Tuning a nanobody against a cyanobacterial TIGR02449 family protein

The target is a TIGR02449 family protein from Cyanobacteriota, possibly just one domain of it. Its binding site is a helical surface that mixes hydrophobic side chains with charged and polar ones, and the binder is a 112-residue nanobody (VHH).

Target sequence: MSEISELTSLEQATLQELAETIAELEQYRERLENDTLLMAQRAKISKSQALASLKPQLDRIDAQLEALRQQHVTLVEGQ

Starting nanobody: EVQLVESGGGLVQAGGSLRLSCVASGITISGNPLAWYRQPPGNERDWVATILPRSTVYADSVKGRFTVSRDNAKNTLYLQMNSLEPEDTATYYCWDLGTDIWGQGTLVTVSS

Here is the predicted structure of the unmutated complex.
Amino acid sequence: MSEISELTSLEQATLQELAETIAELEQYRERLENDTLLMAQRAKISKSQALASLKPQLDRIDAQLEALRQQHVTLVEGQ
Amino acid sequence: EVQLVESGGGLVQAGGSLRLSCVASGITISGNPLAWYRQPPGNERDWVATILPRSTVYADSVKGRFTVSRDNAKNTLYLQMNSLEPEDTATYYCWDLGTDIWGQGTLVTVSS
Repeated sequence: MSEISELTSLEQATLQELAETIAELEQYRERLENDTLLMAQRAKISKSQALASLKPQLDRIDAQLEALRQQHVTLVEGQ
Repeated sequence: EVQLVESGGGLVQAGGSLRLSCVASGITISGNPLAWYRQPPGNERDWVATILPRSTVYADSVKGRFTVSRDNAKNTLYLQMNSLEPEDTATYYCWDLGTDIWGQGTLVTVSS
């Protein structure tokens, strides 16, 4: 409770930027996955194979999300 | 072929400003997540900023001093660096998250 009330304006702006970017990257991930599944359906190829080909991109997105989420946690808790 | 080319680095005195460019080919900058990283001499690469079509987030150490912008007509991402400090000395890299392609980097040296 008191840690959050002690955040500076700059730290609150940084928290808002983190939240917005996390949300947009999550939306990008969802759209990429959904578009890949729709393409597989239209092309009549295996959905599991299409997702496997996407996995390196999804892993990179997930690593970035984890890093941003950790920064968000660290900023909130370290203050 | 995806290619990212950074430029604009150089020697600048503390308190000064530089604008870095990252020119992309083979991808459209408005479509993919991109990031700026930097590598100080003798150290590992540090994250600077992540940019998406509608949002940008900066590392706390550069917030308020660095600004990312883009020119879609030139397919170019910019990093405006103000109030530079010696600790900002590094090779700056542009990274495309989707393809895992890095540029060659551009060296920024900030002297006291």

Numbering runs sequentially along each chain and follows no antibody scheme. At the outset, the nanobody's CDR2 lies against the target's Thr21, Glu24 and Leu25, CDR1 meets target Tyr28, and CDR3 covers target Arg60, Ile61 and Gln64. All structures and outcomes here are computed, not measured. Every mutation is in the nanobody, and each mutant is built from and compared with the best design so far.

Mutant 1. Leu52Ala/Asp100Glu shortens a CDR2 leucine that rests on the target's Glu24 and Leu25, and lengthens a CDR3 aspartate beside target Arg60. Set against the starting design, its predicted binding is inferior. No reliable placement emerges, so there are no new contacts to inspect. Losing the leucine's hydrophobic surface could be responsible, as could moving the acid group outward.

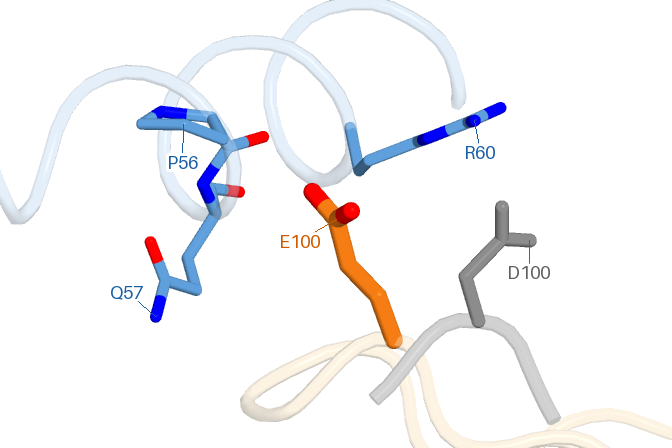
Asp100Glu is shown near target Pro56, Gln57 and Arg60, with the old side chain gray, the new one orange and target residues blue. Each close-up shows one of several predicted models, with close polar atoms joined by dashes; the description keeps to bonds found in a majority of the models.

Mutant 2. Leu52Ala/Arg54Thr pairs the same leucine truncation with replacement of CDR2 Arg54, which forms a salt bridge with target Glu24 and a hydrogen bond with target Gln27. Following these mutations, the binder is expected to hold the target less tightly. Thr54 hydrogen-bonds to Glu24, but the salt bridge and the Gln27 bond are gone, and Ala52 no longer reaches target Leu25. Leu52Ala is a reasonable suspect, being common to both mutants, though it is never tested alone.

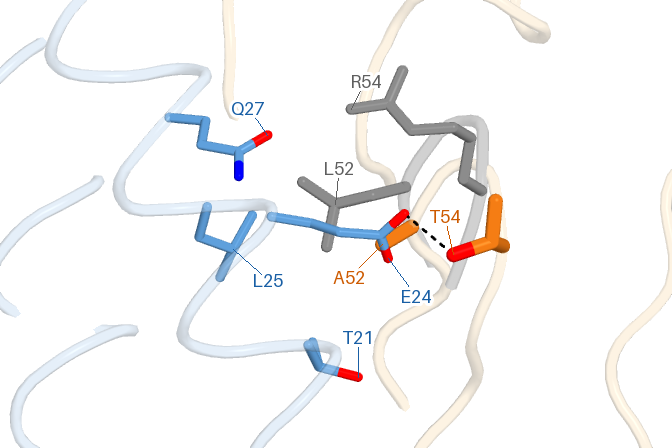
Arg54Thr and Leu52Ala are shown with target Thr21, Glu24, Leu25 and Gln27.

Mutant 3. Ser55Asp/Gly98Ala changes a CDR2 serine that touches target Glu20 and Thr21 and hydrogen-bonds to Glu24, plus a CDR3 glycine with a backbone hydrogen bond to target Arg60. The pair makes the modelled interaction weaker. Ala98 keeps that backbone bond, while Asp55 loses the side-chain bond to Glu24 and puts a negative charge close to both glutamates. Repulsion is the likeliest explanation, although the alanine may contribute.

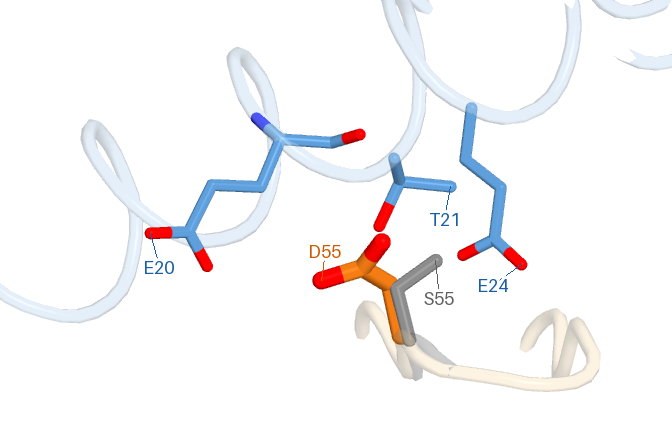
Ser55Asp is shown with target Glu20, Thr21 and Glu24.

Mutant 4. Ser55Thr adds a methyl group to that same serine, keeping a hydroxyl like the one that bonds to target Glu24. The computed verdict: probably a much worse binder. The complex cannot be modelled with confidence, so contacts offer no explanation. One possibility is that branching right next to the backbone suits this part of the loop poorly.

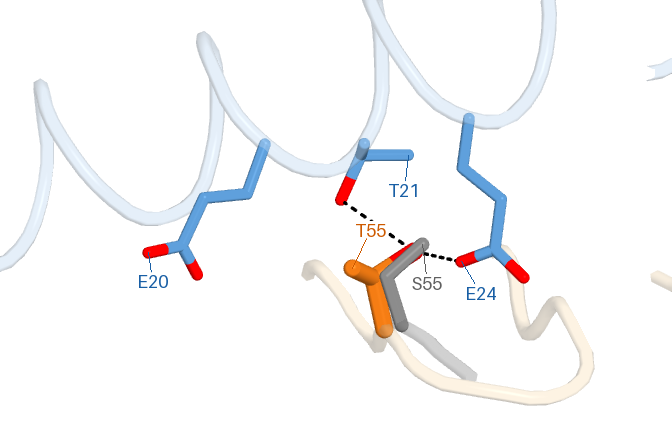
Ser55Thr is shown with target Glu20, Thr21 and Glu24.

Mutant 5. Arg54Ser/Val57Ala removes the arginine paired with target Glu24 and trims a CDR2 valine that touches target Glu17, Leu18 and Thr21. Compared with the starting design, predicted binding is superior, and this becomes the best design so far. Ser54 keeps the backbone bond to Glu24, and Ala57 still touches Thr21. The nanobody's Tyr37 gains a hydrogen bond to target Gln64 and its Thr56 a backbone bond to Thr21, while CDR3's backbone bonds to target Arg60 disappear. Smaller side chains may let the nanobody settle differently, though the credit cannot be divided between them.

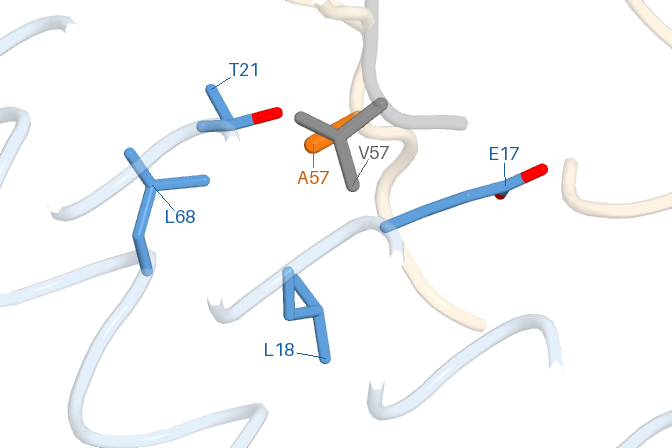
Val57Ala is shown with target Glu17, Leu18, Thr21 and Leu68.

Mutant 6. Leu97Ile/Asp100Gln alters two CDR3 residues. Leu97 sits against target Ile61 and Gln64 and now has a backbone bond to target Gln57, while Asp100 forms a salt bridge with target Arg60. With these changes, the nanobody is predicted to bind far less tightly. Ile97 keeps the packing but loses the backbone bond, and Gln100 lies against target Pro56 and Arg60 with no charge to offer. The missing ion pair looks like the main cost.

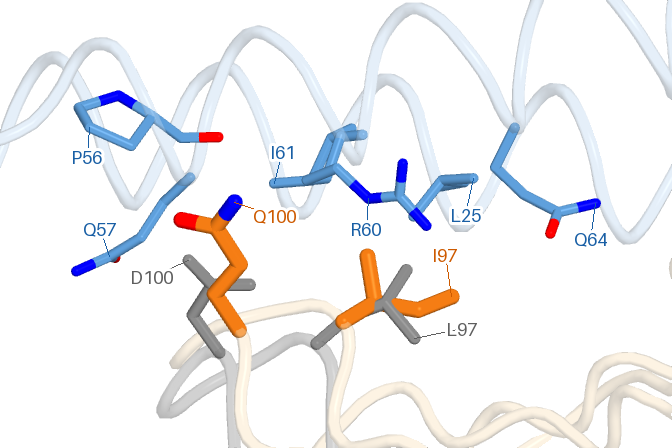
Leu97Ile and Asp100Gln are shown with target Leu25, Pro56, Gln57, Arg60, Ile61 and Gln64.

Mutant 7. Ser54Thr/Leu97Ile repeats the swap at the leucine touching target Ile61 and Gln64, this time with a change to the serine whose backbone bonds to target Glu24. The modelled interaction comes out neither stronger nor weaker, so the mutations are not kept. Thr54 adds a hydrogen bond to Glu24, and Ile97 reproduces the leucine's contacts. Isoleucine seems tolerated, which points further toward Asp100Gln as the trouble in mutant 6.

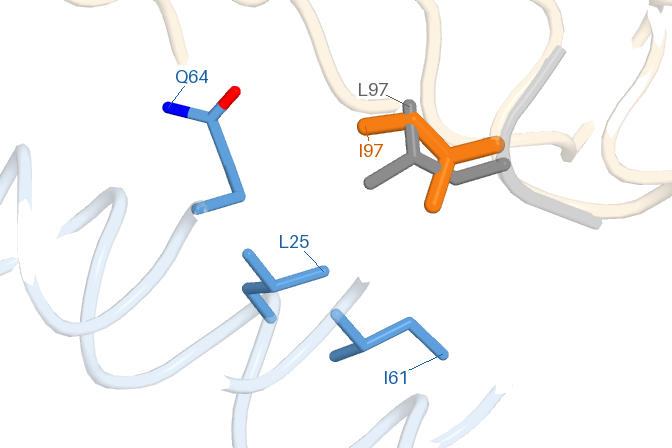
Leu97Ile is shown with target Leu25, Ile61 and Gln64.

Mutant 8. Pro33Leu/Ala57Ile replaces a CDR1 proline that touches target Leu25 and Tyr28, and enlarges the alanine next to target Thr21. By prediction, this is probably a far poorer binder. No trustworthy bound arrangement is found. Since position 57 shrank in mutant 5, crowding by isoleucine is plausible, but this pair alone cannot show it.

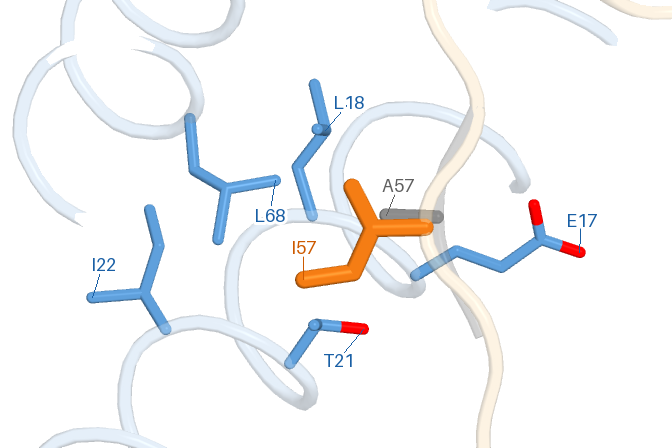
Ala57Ile, superimposed on the earlier design's pose, is shown with target Glu17, Leu18, Thr21, Ile22 and Leu68.

Mutant 9. Gly98Leu puts a sizeable hydrophobic side chain on a glycine whose backbone now bonds to target Gln57. Against the best design so far, its computed binding is inferior. Leu98 reaches target Leu32 and Gln57 and its backbone bonds to target Arg60, but the nanobody's Trp95 loses contact with that arginine. The new packing apparently does not pay for rearranging CDR3, which may depend on glycine's flexibility.

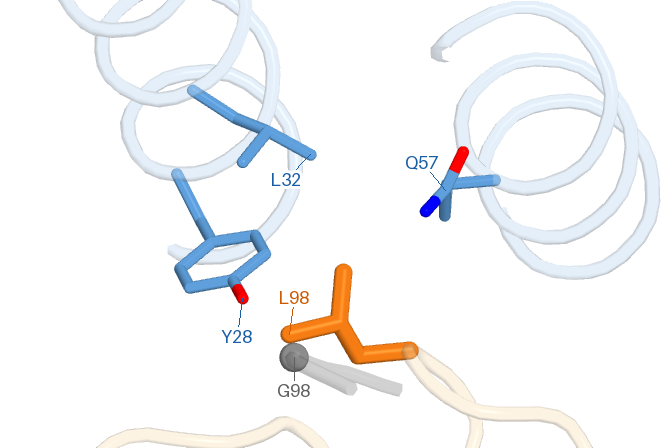
Gly98Leu is shown with target Tyr28, Leu32 and Gln57.

Mutant 10. Ser54Asn/Asp100Tyr changes the serine at target Glu24 and the aspartate that touches target Gln57 and pairs with Arg60. After both mutations, the binder is expected to grip less tightly. Asn54 adds a hydrogen bond and packing with Glu24, and Tyr100 lies against Arg60 and hydrogen-bonds to it. The salt bridge is absent again, suggesting that a neutral hydrogen bond is a poor substitute.

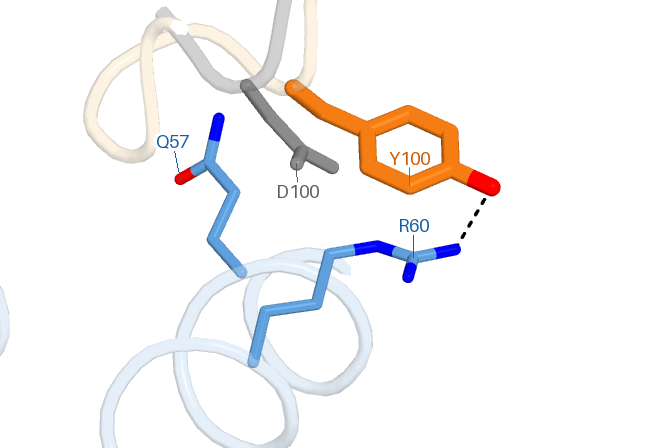
Asp100Tyr is shown with target Gln57 and Arg60.

Mutant 11. Pro33Leu, on its own, replaces the proline resting on target Leu25 and Tyr28. It makes the predicted interaction stronger and is carried forward. Leu33 lies against Tyr28 and forms a backbone hydrogen bond with it, and the nanobody's neighboring Asn32 bonds to Tyr28 too. Nanobody Trp47 and Ala57 pick up target Ala67 and Leu68 respectively, while CDR2 loses its hydrogen bonds to target Thr21. Unlike proline, leucine has a backbone NH and allows more conformations, which may help CDR1 engage the tyrosine. The result also implicates Ala57Ile in mutant 8.

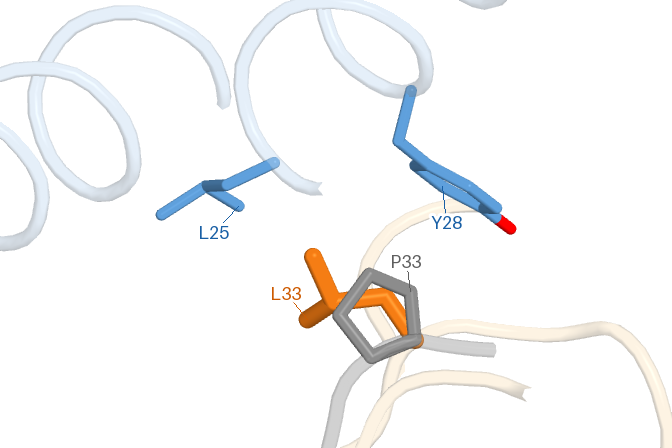
Pro33Leu is shown with target Leu25 and Tyr28.

Mutant 12. Ala35Thr enlarges a CDR1 alanine that only grazes target Gln64. The computed assessment is a probable large loss of binding. The model gives no dependable complex, so the cause is uncertain. There may be little room here, with the nanobody's Tyr37 and Thr50 also gathered around Gln64.

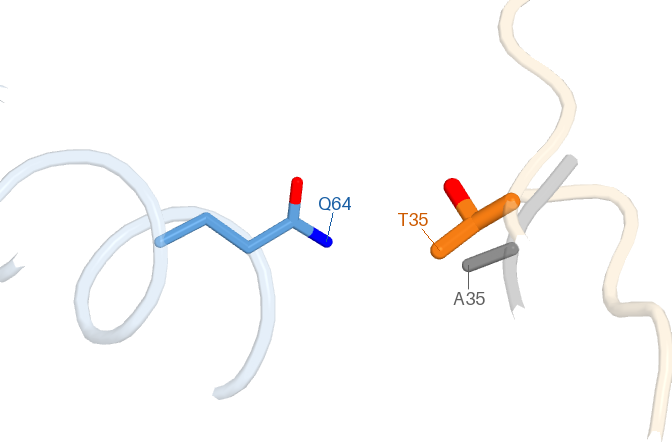
Ala35Thr is shown with target Gln64.

Mutant 13. Gly98Leu/Asp100Gly changes a glycine now in only marginal contact with target Gln57, and strips the side chain that pairs with target Arg60. Measured against the best design so far in the models, its predicted binding is greatly inferior. Its position on the target is unresolved. The likely reading is that two liabilities combine: a leucine already unfavorable in mutant 9, and loss of the salt bridge.

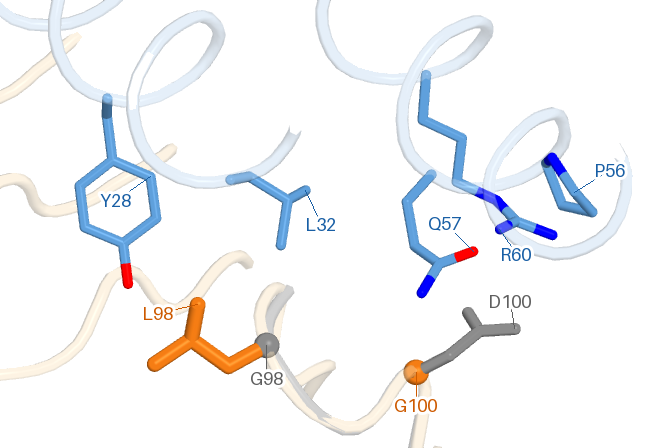
Gly98Leu and Asp100Gly, overlaid on the earlier design's pose, are shown with target Tyr28, Leu32, Pro56, Gln57 and Arg60.

Mutant 14. Ser54His/Leu97Gln replaces the serine hydrogen-bonded to target Glu24 and the leucine now nestled among target Tyr28, Leu32, Gln57 and Ile61. With this pair, the nanobody is predicted to bind more tightly, and it becomes the best design so far. His54 keeps the bonds to Glu24 and adds packing. Gln97 gives up Ile61 but still touches Tyr28 and Leu32, and it hydrogen-bonds to Tyr28 and Gln57. Nanobody Leu52 also reaches Tyr28, while Asn32 lets go of it. Glutamine plausibly suits this half-polar patch by both packing and bonding, though neither mutation is isolated.

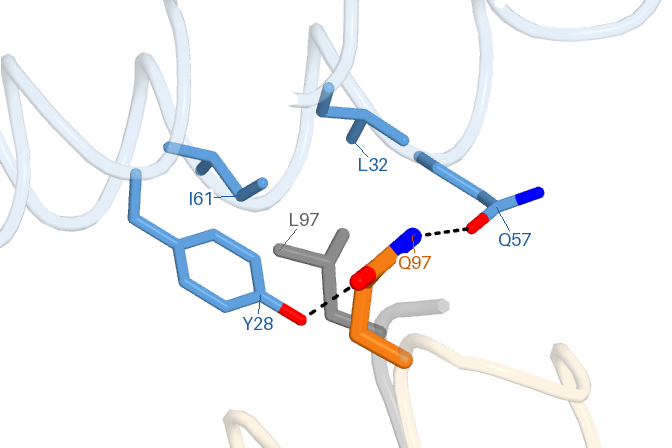
Leu97Gln is shown with target Tyr28, Leu32, Gln57 and Ile61.

Mutant 15. His54Arg/Ser55His changes both CDR2 residues that hydrogen-bond to target Glu24, the second of which also touches Thr21. The pair leaves the computed interaction about as strong as before and is not adopted. Arg54 keeps the backbone bond and packing but forms no salt bridge, while His55 preserves the serine's bonds and also reaches target Glu20. Position 55 can apparently accept a larger residue that still bonds to Glu24.

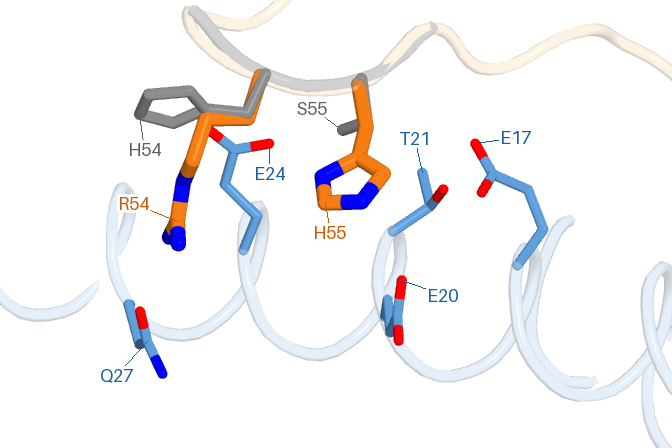
Ser55His and His54Arg are shown with target Glu17, Glu20, Thr21, Glu24 and Gln27.

Mutant 16. Ser55Thr/Asp100Gln revisits the serine bonded to target Glu24 and the aspartate paired with target Arg60. The prediction reads as probably a worse binder. This time Thr55 retains the Glu24 bonds, while Gln100 hydrogen-bonds to target Gln57 and leaves Arg60. Nanobody Leu33 also loses its backbone bond to target Tyr28. The lost salt bridge fits the earlier pattern, but the threonine may share the blame.

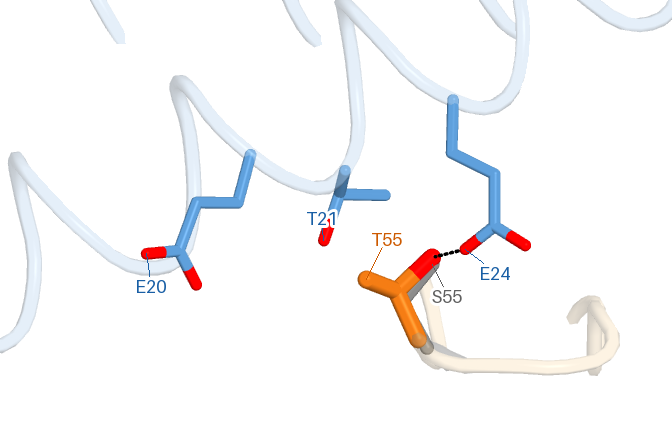
Ser55Thr is shown with target Glu20, Thr21 and Glu24.

Mutant 17. Thr50Trp/Tyr58Arg replaces two CDR2 residues, a threonine that hydrogen-bonds to target Gln64 and a tyrosine with a backbone bond to target Gln71. Beside the best design so far, its modelled binding is far inferior. Trp50 spreads across target Leu25, Arg60, Ile61 and Gln64, but Gln64 loses its hydrogen bonds from both position 50 and nanobody Tyr37. Arg58 hardly reaches Gln71. The bulky ring probably disrupts a polar network worth more than the added packing, though the arginine could also hurt.

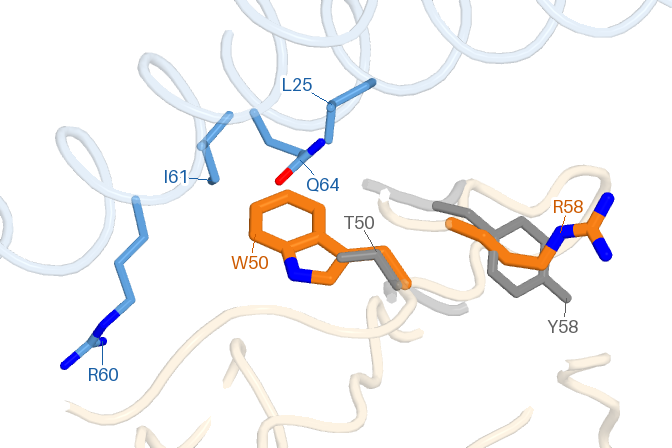
Thr50Trp and Tyr58Arg are shown with target Leu25, Arg60, Ile61 and Gln64.

Mutant 18. Trp95Gln replaces a CDR3 tryptophan that lies against target Gln57 and Arg60. Following this mutation, the binder is expected to hold on less tightly. Gln95 only brushes Arg60. New hydrogen bonds appear elsewhere, including one from nanobody Gln97 to target Gln64, but Leu33 loses its backbone bond to target Tyr28 and Leu52 its contact with that ring. The broad aromatic surface probably supports Arg60 and helps keep the nanobody seated.

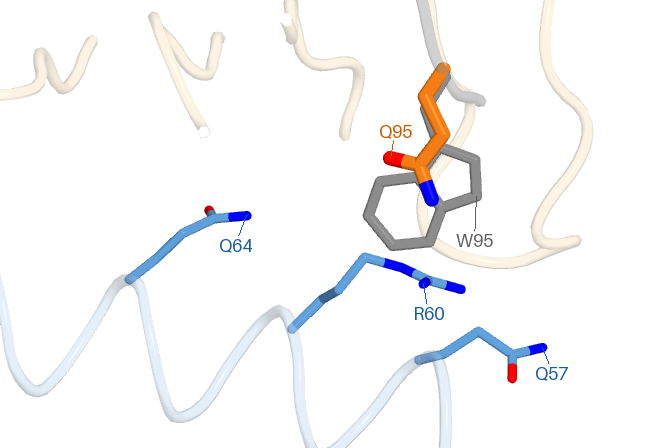
Trp95Gln is shown with target Gln57, Arg60 and Gln64.

Mutant 19. Leu33Trp/Gly98Tyr puts aromatic rings in place of the leucine touching target Tyr28 and Ile61 and the glycine that just skims Tyr28. Together they make the predicted interaction much weaker. No convincing complex is obtained. Two large rings may overcrowd the area around Tyr28, but their separate effects are unknown.

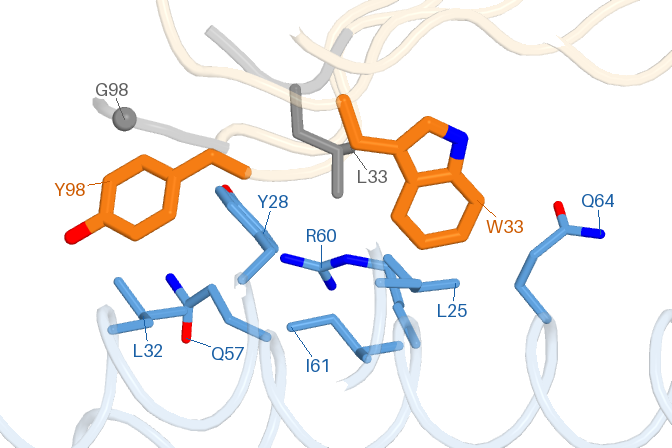
Leu33Trp and Gly98Tyr are shown with target Leu25, Tyr28, Leu32, Gln57, Arg60, Ile61 and Gln64.

The best design overall is mutant 14, which differs from the start by Pro33Leu/Arg54His/Val57Ala/Leu97Gln. It is predicted to bind far better than the starting nanobody, and its interface is modelled with confidence.

Final nanobody: EVQLVESGGGLVQAGGSLRLSCVASGITISGNLLAWYRQPPGNERDWVATILPHSTAYADSVKGRFTVSRDNAKNTLYLQMNSLEPEDTATYYCWDQGTDIWGQGTLVTVSS

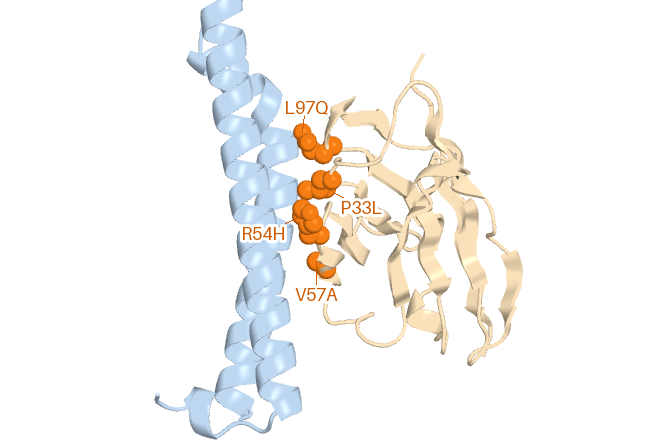
The whole final complex is shown with the target pale blue, the binder pale orange and the side chains that differ from the start as orange spheres.

So what does this target want? At the target's Tyr28, the predictions favor Leu33 over proline, Leu52 for hydrophobic contact that extends to target Leu25, and a residue such as Gln97 that both packs and hydrogen-bonds. At target Arg60, they favor the negative charge of Asp100 and the aromatic surface of Trp95. Target Gln64 appears best served by hydrogen bonds from Thr50 and Tyr37, with framework Trp47 covering it along with target Ala67 and Leu68. Target Glu24 needs no salt bridge in these models, and is satisfied by backbone and side-chain bonds from polar residues such as His54 and Ser55.

The predictions argue against an acid or a threonine at nanobody position 55, against replacing Asp100, and against added bulk at Ala35, Thr50, Ala57 or Gly98. Several of these cautions rest on paired mutations, but the broad preference is for well-placed polar groups and a close fit over larger side chains that simply touch more of the target.